# A minibinder for a Moritella transcriptional regulator

An arginine projects from a helix of the target, a DNA-binding transcriptional regulator from Moritella, into a cluster of acidic side chains on a 72-residue minibinder. From there the site runs along the helix, through a loop containing a proline, to strands bearing phenylalanines. All structures and changes in binding described here are computed predictions, unconfirmed by measurement.

Target sequence: MVIPTDPNLIYFRKRIRILNALGPYLREHNCQPTSFYFDCFSVCIDANIESQEREFYGWWLEMNLVDDTFEYQYQFGTYNKAGKWLVTPIPKTLQRDVTKSLNVFYEKLSVCLTEQLNFNLKPSSILAKTLILSAA

Starting binder sequence: MLEKLKSILEKIKTTKDIDEAKELILEFMSLALGVDKEEYSNPQSKIRAMFKEYIEEKKDFAEDYIEDLEND

Predicted complex (target, then binder):
Amino acid sequence: MVIPTDPNLIYFRKRIRILNALGPYLREHNCQPTSFYFDCFSVCIDANIESQEREFYGWWLEMNLVDDTFEYQYQFGTYNKAGKWLVTPIPKTLQRDVTKSLNVFYEKLSVCLTEQLNFNLKPSSILAKTLILSAA
Amino acid sequence: MLEKLKSILEKIKTTKDIDEAKELILEFMSLALGVDKEEYSNPQSKIRAMFKEYIEEKKDFAEDYIEDLEND
Repeated sequence: MVIPTDPNLIYFRKRIRILNALGPYLREHNCQPTSFYFDCFSVCIDANIESQEREFYGWWLEMNLVDDTFEYQYQFGTYNKAGKWLVTPIPKTLQRDVTKSLNVFYEKLSVCLTEQLNFNLKPSSILAKTLILSAA
Repeated sequence: MLEKLKSILEKIKTTKDIDEAKELILEFMSLALGVDKEEYSNPQSKIRAMFKEYIEEKKDFAEDYIEDLEND
């Protein structure tokens, strides 16, 4: 039995190609035809320890395509040595740098989605809950 | 251009040197997508925790990119 081709599967590789061009933030193996995931290791917490033990302040961002709109959410935190994002407060002295790294990426993403691909982009309703947790 | 991209991919698939693989991926992404080499060579690619996953992700991307060009 032949399964009908999902149009989002057809566009998936083209969208991956376009999003990969925005920088090294796309985590392709965490993406699906309507769900795209990015992260950034913005600031190394302690560069004096062995590289495999290093952890980072940074962020992740996920966006989901619903009709012609990408709904996004993001969270600041720590990328630990086990390869997991944890919700942690960012030290005040680093908040500007970490926030700037997300804003630089978001500006590129927004232009790409709205001007190049003609999608709408808006925050997910889930984002309000995530921001409350990450602002701790 | 396609043949050069194929040659780079074959080197990525056969190398056992992680640093060589990273440089080949950077070359591939620069040729295929015209990306900023300094941004794409960011510190994340040198960090062990995500390094293996990064290499596999970009190798898979390169395979798909070439397949799509051939089926254009």

The arginine is the target's Arg13, and its acidic partners lie on the binder's fourth helix. Each trial mutates the working design, the best binder so far, which is initially the starting sequence. Target residues are always identified as such, and all others belong to the binder.

1. Met50Ala shortens a residue in the third helix that has no lasting contact with the target. The predicted interaction is essentially undisturbed by the mutation. Alanine makes no lasting contact either, which suggests that this side chain contributes little to recognition. The working design keeps methionine.

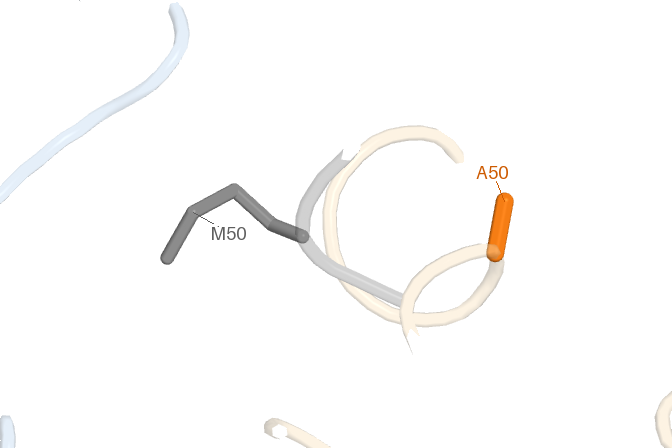
Met50Ala, with the old binder laid onto the new pose, the old side chain gray and the new one orange; target residues, blue in other close-ups, are too distant to be drawn. In every panel, a dashed line is a polar contact in that particular model; the text goes by what most predictions agree on, which may be fewer bonds.

2. Asp68Asn neutralizes a fourth-helix residue that forms a salt bridge with the target's Arg13. Under this mutation, the interface is expected to become weaker. Asparagine only grazes the target's Arg13 and Arg17, while Asp64 loses its packing against the former and Ile47 against the target's Phe41. Since the amide is close to the acid in size, the missing charge is the likely cause. Asp68 stays.

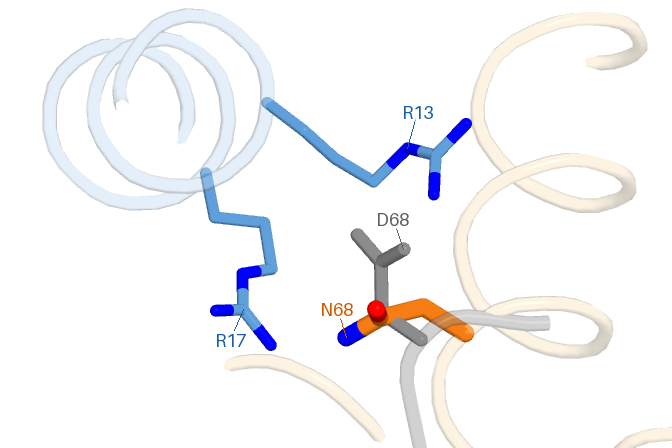
Asp68Asn beside the target's Arg13 and Arg17.

3. Met29Thr and Leu33Thr alter the second helix, where both original residues rest against the target's Asn20 and the leucine also meets its Ala21. Should both be made, predicted recognition of the target deteriorates sharply. Thr29 has no stable contact, and Thr33 reaches only the alanine. Threonine may be too short here, and its branched side chain is less suited to a helix, but the two effects cannot be separated. Neither mutation is kept.

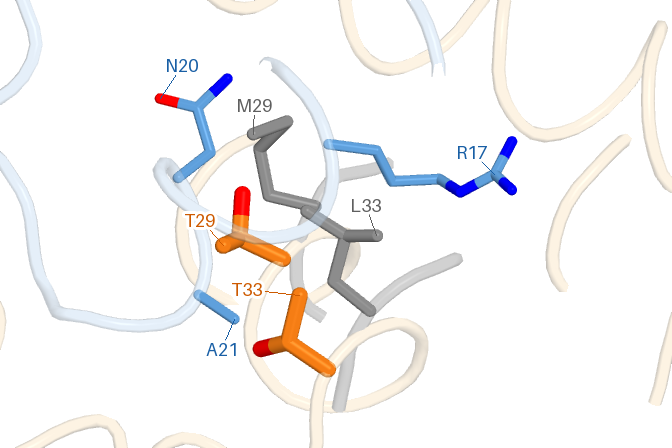
Met29Thr and Leu33Thr with the target's Arg17, Asn20 and Ala21.

4. Glu39Lys reverses the charge of a loop residue paired with the target's Lys108. Once it is in the sequence, computed affinity is much lower. The new lysine finds no regular partner, the binder shifts, and Tyr40 loses its hydrogen bonds to the target backbone at Asn20 and Gly23. Replacing attraction with repulsion plausibly unsettles the whole loop. Glu39 is retained.

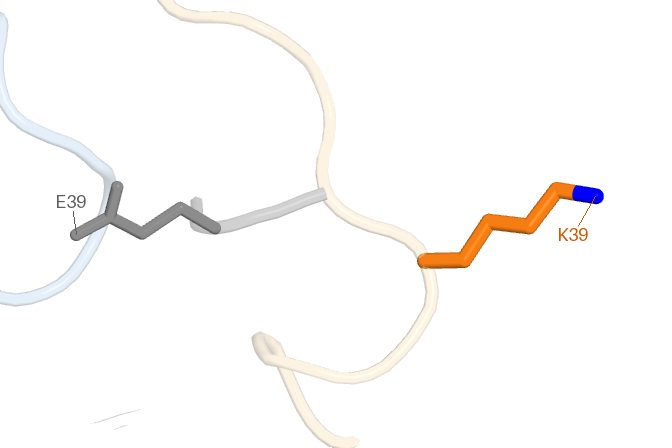
Glu39Lys, with the old binder laid onto the new pose and no target residue near enough to draw.

5. Gln44Ser shortens a third-helix residue lying against the target's Cys40 and Phe41, and Leu69Glu changes a fourth-helix residue with no persistent target contact. Relative to the working design, the pair makes a better predicted binder. Ser44 hydrogen-bonds to the backbone of the target's Phe41, and Glu69 forms a salt bridge with its Arg17. Either new interaction could account for the gain. Both mutations enter the working design.

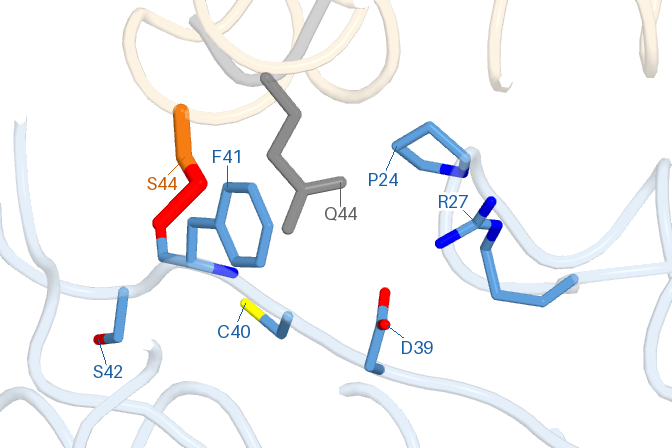
Gln44Ser among target residues including Cys40, Phe41 and Ser42.

6. Ser44Ala removes the hydroxyl from the serine bonded to the backbone of the target's Phe41. Due to this mutation, the modelled interaction is reinforced. Alanine only brushes the target's Cys40, Phe41 and Ser42, while Tyr54 settles against its Pro24. The hydrogen bond is apparently dispensable, perhaps because it does not repay the cost of stripping water from the hydroxyl. Ala44 is carried forward.

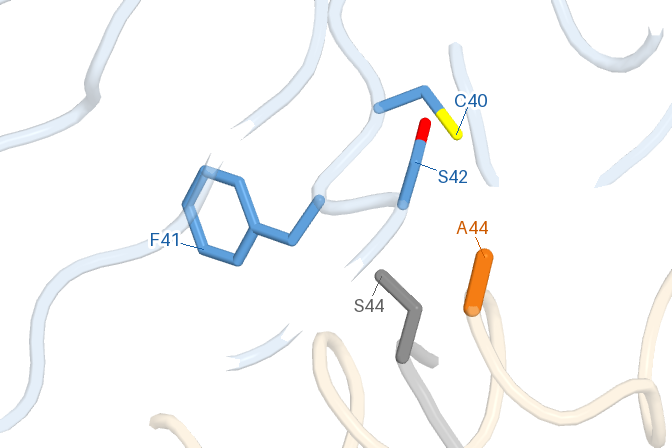
Ser44Ala beside the target's Cys40, Phe41 and Ser42.

7. Ala44Leu enlarges the residue skimming that strand, and Asp68Tyr replaces an acid paired with the target's Arg13. Under these mutations, the interface is predicted to become much weaker. Leu44 makes only glancing contact with the target's Pro24, as does Tyr68 with its Arg13 and Arg17. The lost salt bridge probably contributes, as in trial 2, and bulk at position 44 may add to the cost. Both are set aside.

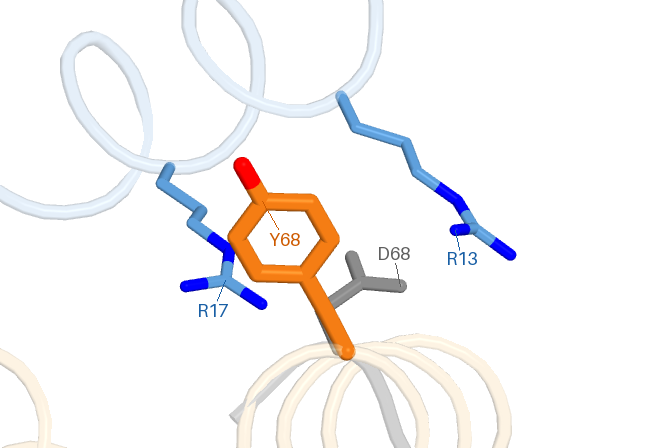
Asp68Tyr with the target's Arg13 and Arg17.

8. Tyr65Phe takes the hydroxyl from a fourth-helix ring that lies against the target's Arg17. Should it be made, recognition is expected to deteriorate. Phenylalanine keeps that contact, although Tyr54 parts from the target's Pro24 and Phe61 from its Glu28. The contacts at position 65 itself do not explain the preference, and tyrosine remains.

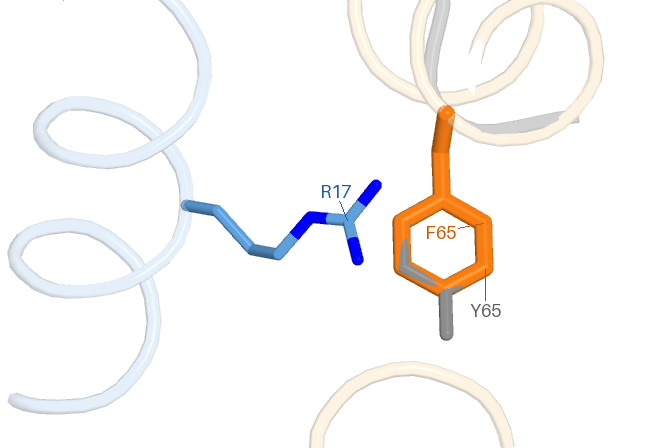
Tyr65Phe next to the target's Arg17.

9. Tyr54Arg and Glu57Asp both fall in the fourth helix. The tyrosine touches the target's Pro24, while the glutamate forms a salt bridge with the target's Arg27 and hydrogen bonds to its backbone at Glu28 and His29. Relative to the working design, the variant is a far poorer predicted binder. Arg54 pairs with the target's Asp39 but approaches its positive Arg27, Asp57 lacks the glutamate's salt bridge, and the binder shifts. Repulsion and shorter reach may both contribute. Neither mutation is adopted.

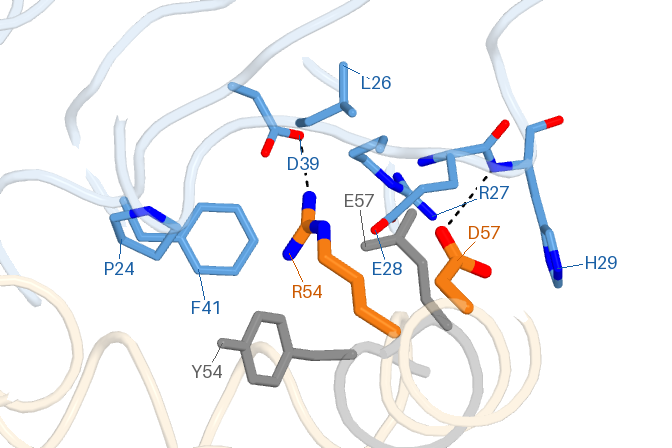
Tyr54Arg and Glu57Asp with target residues including Pro24, Arg27, Glu28, His29 and Asp39.

10. Glu57Tyr puts an aromatic ring in place of the same glutamate, which lies along the target loop from Arg27 to His29. Once it is in the sequence, expected affinity is far lower. No reliable bound arrangement emerges, so new contacts cannot be described. Presumably a bulky, neutral ring cannot serve both the arginine and the backbone as the carboxylate does. Glu57 stays.

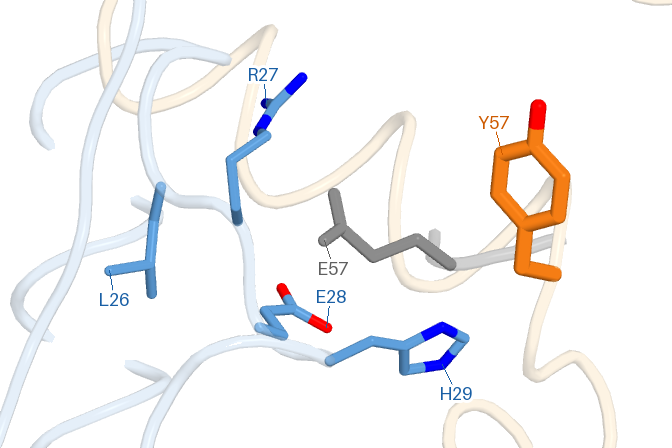
Glu57Tyr laid onto the earlier design's pose, with the target's Leu26, Arg27, Glu28 and His29.

11. Lys58Arg and Phe61Arg change the middle of the fourth helix. The lysine bonds to the target's Asn20, Glu28 and Leu26 backbone, and the phenylalanine leans on the target's Ile16, Arg17 and Glu28. Due to the pair, the predicted interaction is severely undermined. The binder cannot be placed with confidence. A positive charge at position 61 may be unwelcome beside the target's Arg17, or arginine may fit poorly among the lysine's partners. The working design is unchanged.

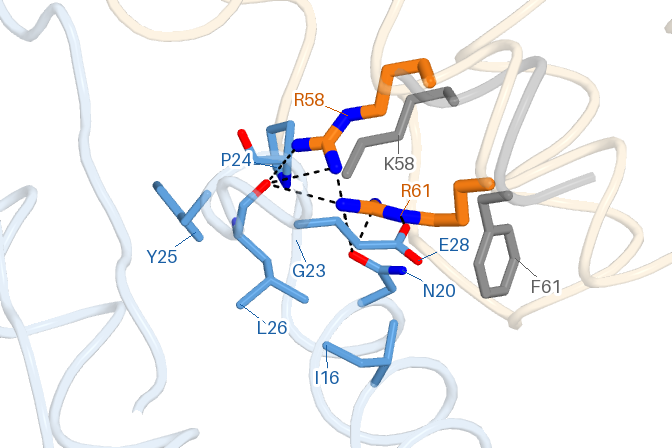
Lys58Arg and Phe61Arg with target residues including Ile16, Asn20, Leu26 and Glu28.

12. Phe51Val shrinks a loop residue nestled against the target's Phe41 and Phe56. Under this mutation, the computed interface becomes much weaker. Valine still touches both rings, though Asn42 loses its hydrogen bond to the target's Tyr25. A small aliphatic group probably covers this aromatic patch less fully, even with the same partners. Phe51 is kept.

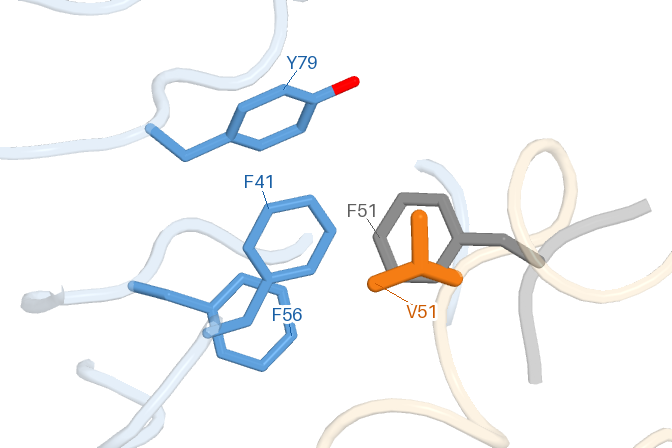
Phe51Val with the target's Phe41, Phe56 and Tyr79.

13. Arg48Ala truncates a third-helix residue that lies against the target's Arg27 and Phe41 and forms a salt bridge with its Asp39. Should it be made, recognition is predicted to deteriorate greatly. The variant has no dependable position on the target. The salt bridge and packing seem to outweigh any repulsion between the neighbouring arginines, and Arg48 remains.

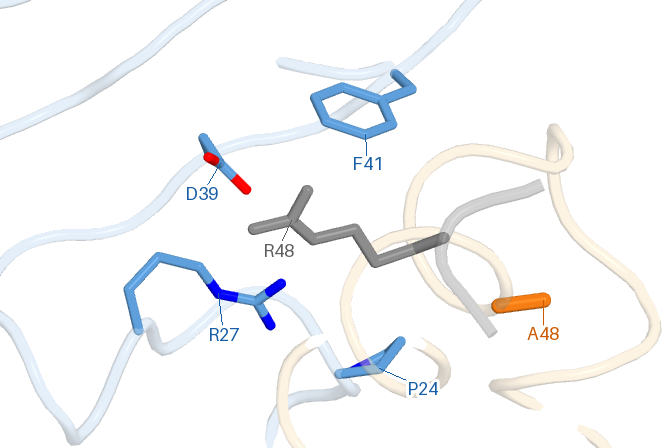
Arg48Ala laid onto the earlier design's pose, with the target's Pro24, Arg27, Asp39 and Phe41.

14. Tyr40Phe alters a loop residue that covers the target's Gly23 and Pro24 and bonds to its backbone at Asn20 and Gly23. Ala44Ser restores serine where alanine lightly meets the target strand. Relative to the working design, the pair makes a much poorer binder in the prediction. Phe40 keeps the packing without the hydrogen bonds, Ser44 has no lasting contact, the binder shifts, and Arg48 separates from the target's Asp39. The tyrosine hydroxyl may anchor the loop, but trial 6 indicates that serine carries its own cost. Both are discarded.

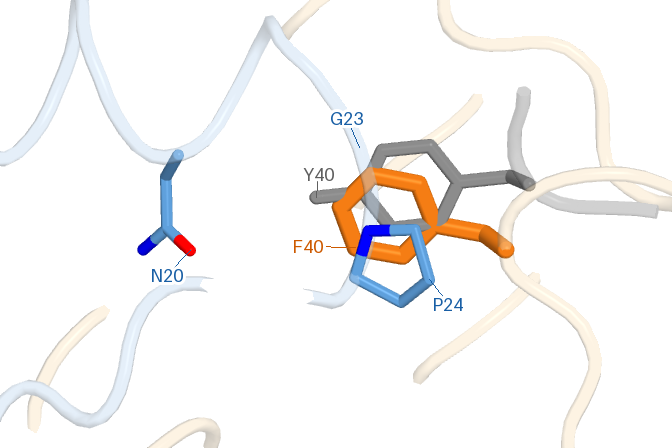
Tyr40Phe with the target's Asn20, Gly23 and Pro24.

15. Glu39Asp shortens the acid that engages the target's Lys108 and Tyr25, and Asp68Ser removes an acid paired with its Arg13. Once both are in the sequence, modelled affinity is much lower. Asp39 keeps the salt bridge but loses the hydrogen bond to the tyrosine. Ser68 bonds to the target's Arg17, and neither it nor Glu67 now pairs with its Arg13. Reduced reach and reduced charge are both plausible causes. Neither mutation is carried forward.

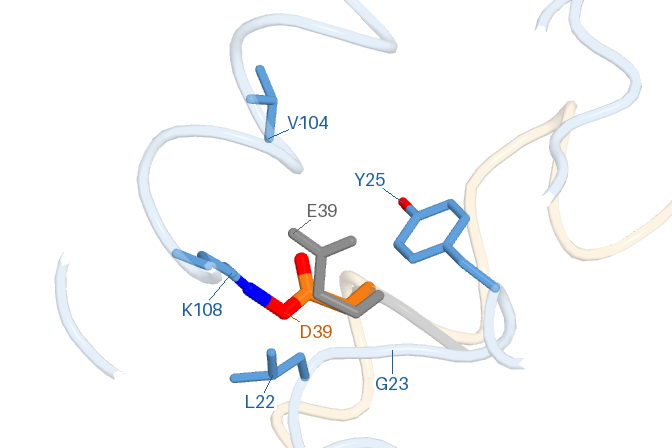
Glu39Asp among target residues including Gly23, Tyr25 and Lys108.

16. Ser45Phe places a large ring at a third-helix position touching the target's Pro24. Due to this mutation, the interaction is predicted to be reinforced. Phe45 rests on the same proline, Tyr54 exchanges its packing there for a backbone hydrogen bond, and Lys58 gains packing against the target's Glu28 as Phe61 loses it. Aromatic faces associate well with proline rings, which may explain the gain. Phe45 joins the working design.

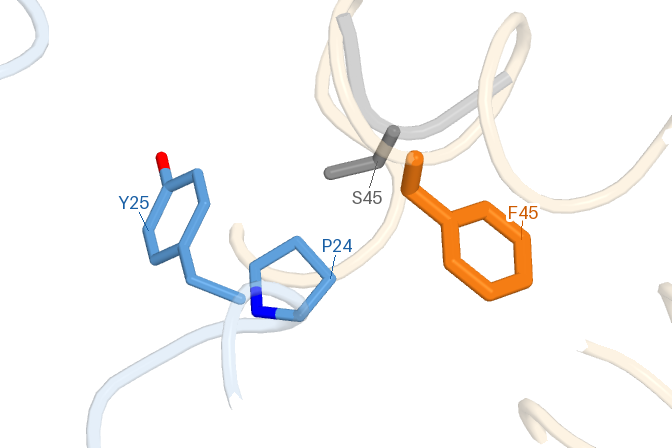
Ser45Phe beside the target's Pro24 and Tyr25.

17. Tyr40Arg replaces the tyrosine bonded to the target backbone at Asn20 and Gly23, and Glu57Asp shortens the acid spanning the target's Arg27 to His29. Under these mutations, the interface is expected to become weaker. Arg40 finds no stable partner, while Asp57 keeps the backbone hydrogen bonds but loses the salt bridge to the target's Arg27. Either loss could be responsible, and neither mutation is kept.

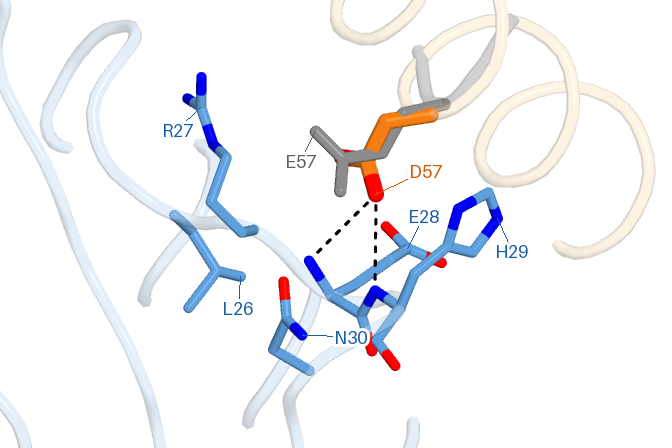
Glu57Asp with the target loop from Leu26 to Asn30.

The best design overall carries Gln44Ala, Ser45Phe and Leu69Glu. It is predicted to bind far better than the starting design, and its interface is modelled with confidence.

Final binder sequence: MLEKLKSILEKIKTTKDIDEAKELILEFMSLALGVDKEEYSNPAFKIRAMFKEYIEEKKDFAEDYIEDEEND

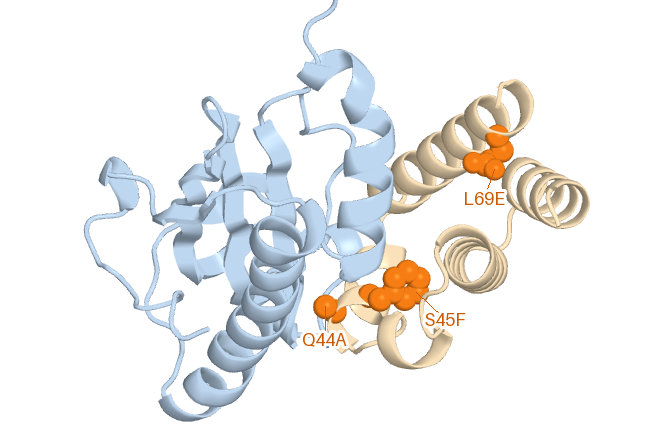
The final complex, with the target pale blue, the binder pale orange and the side chains that differ from the start as orange spheres.

The predictions favor a binder that meets the target's positive residues with acids. Asp64, Glu67 and Asp68 surround the target's Arg13, while Glu69 faces its Arg17, Glu39 its Lys108 and Glu57 its Arg27. Single mutations support the acids at positions 39, 57 and 68. Glutamate appears preferable at 39 and 57, although aspartate is tried there only alongside other mutations. Complementary charge also works in reverse, with Arg48 meeting the target's Asp39 and Lys58 its Glu28.

They also favor aromatic rings: Phe51 against the target's Phe41 and Phe56, Phe45 on its Pro24, and tyrosine over phenylalanine at position 65. Alanine is preferred to serine at position 44. The case for Tyr40, Lys58, Phe61 and long nonpolar residues at 29 and 33 rests on paired mutations and is less certain. The changes to avoid, on these predictions, are neutralizing or reversing the interface acids, truncating Arg48, and shrinking the ring that covers the target's phenylalanines.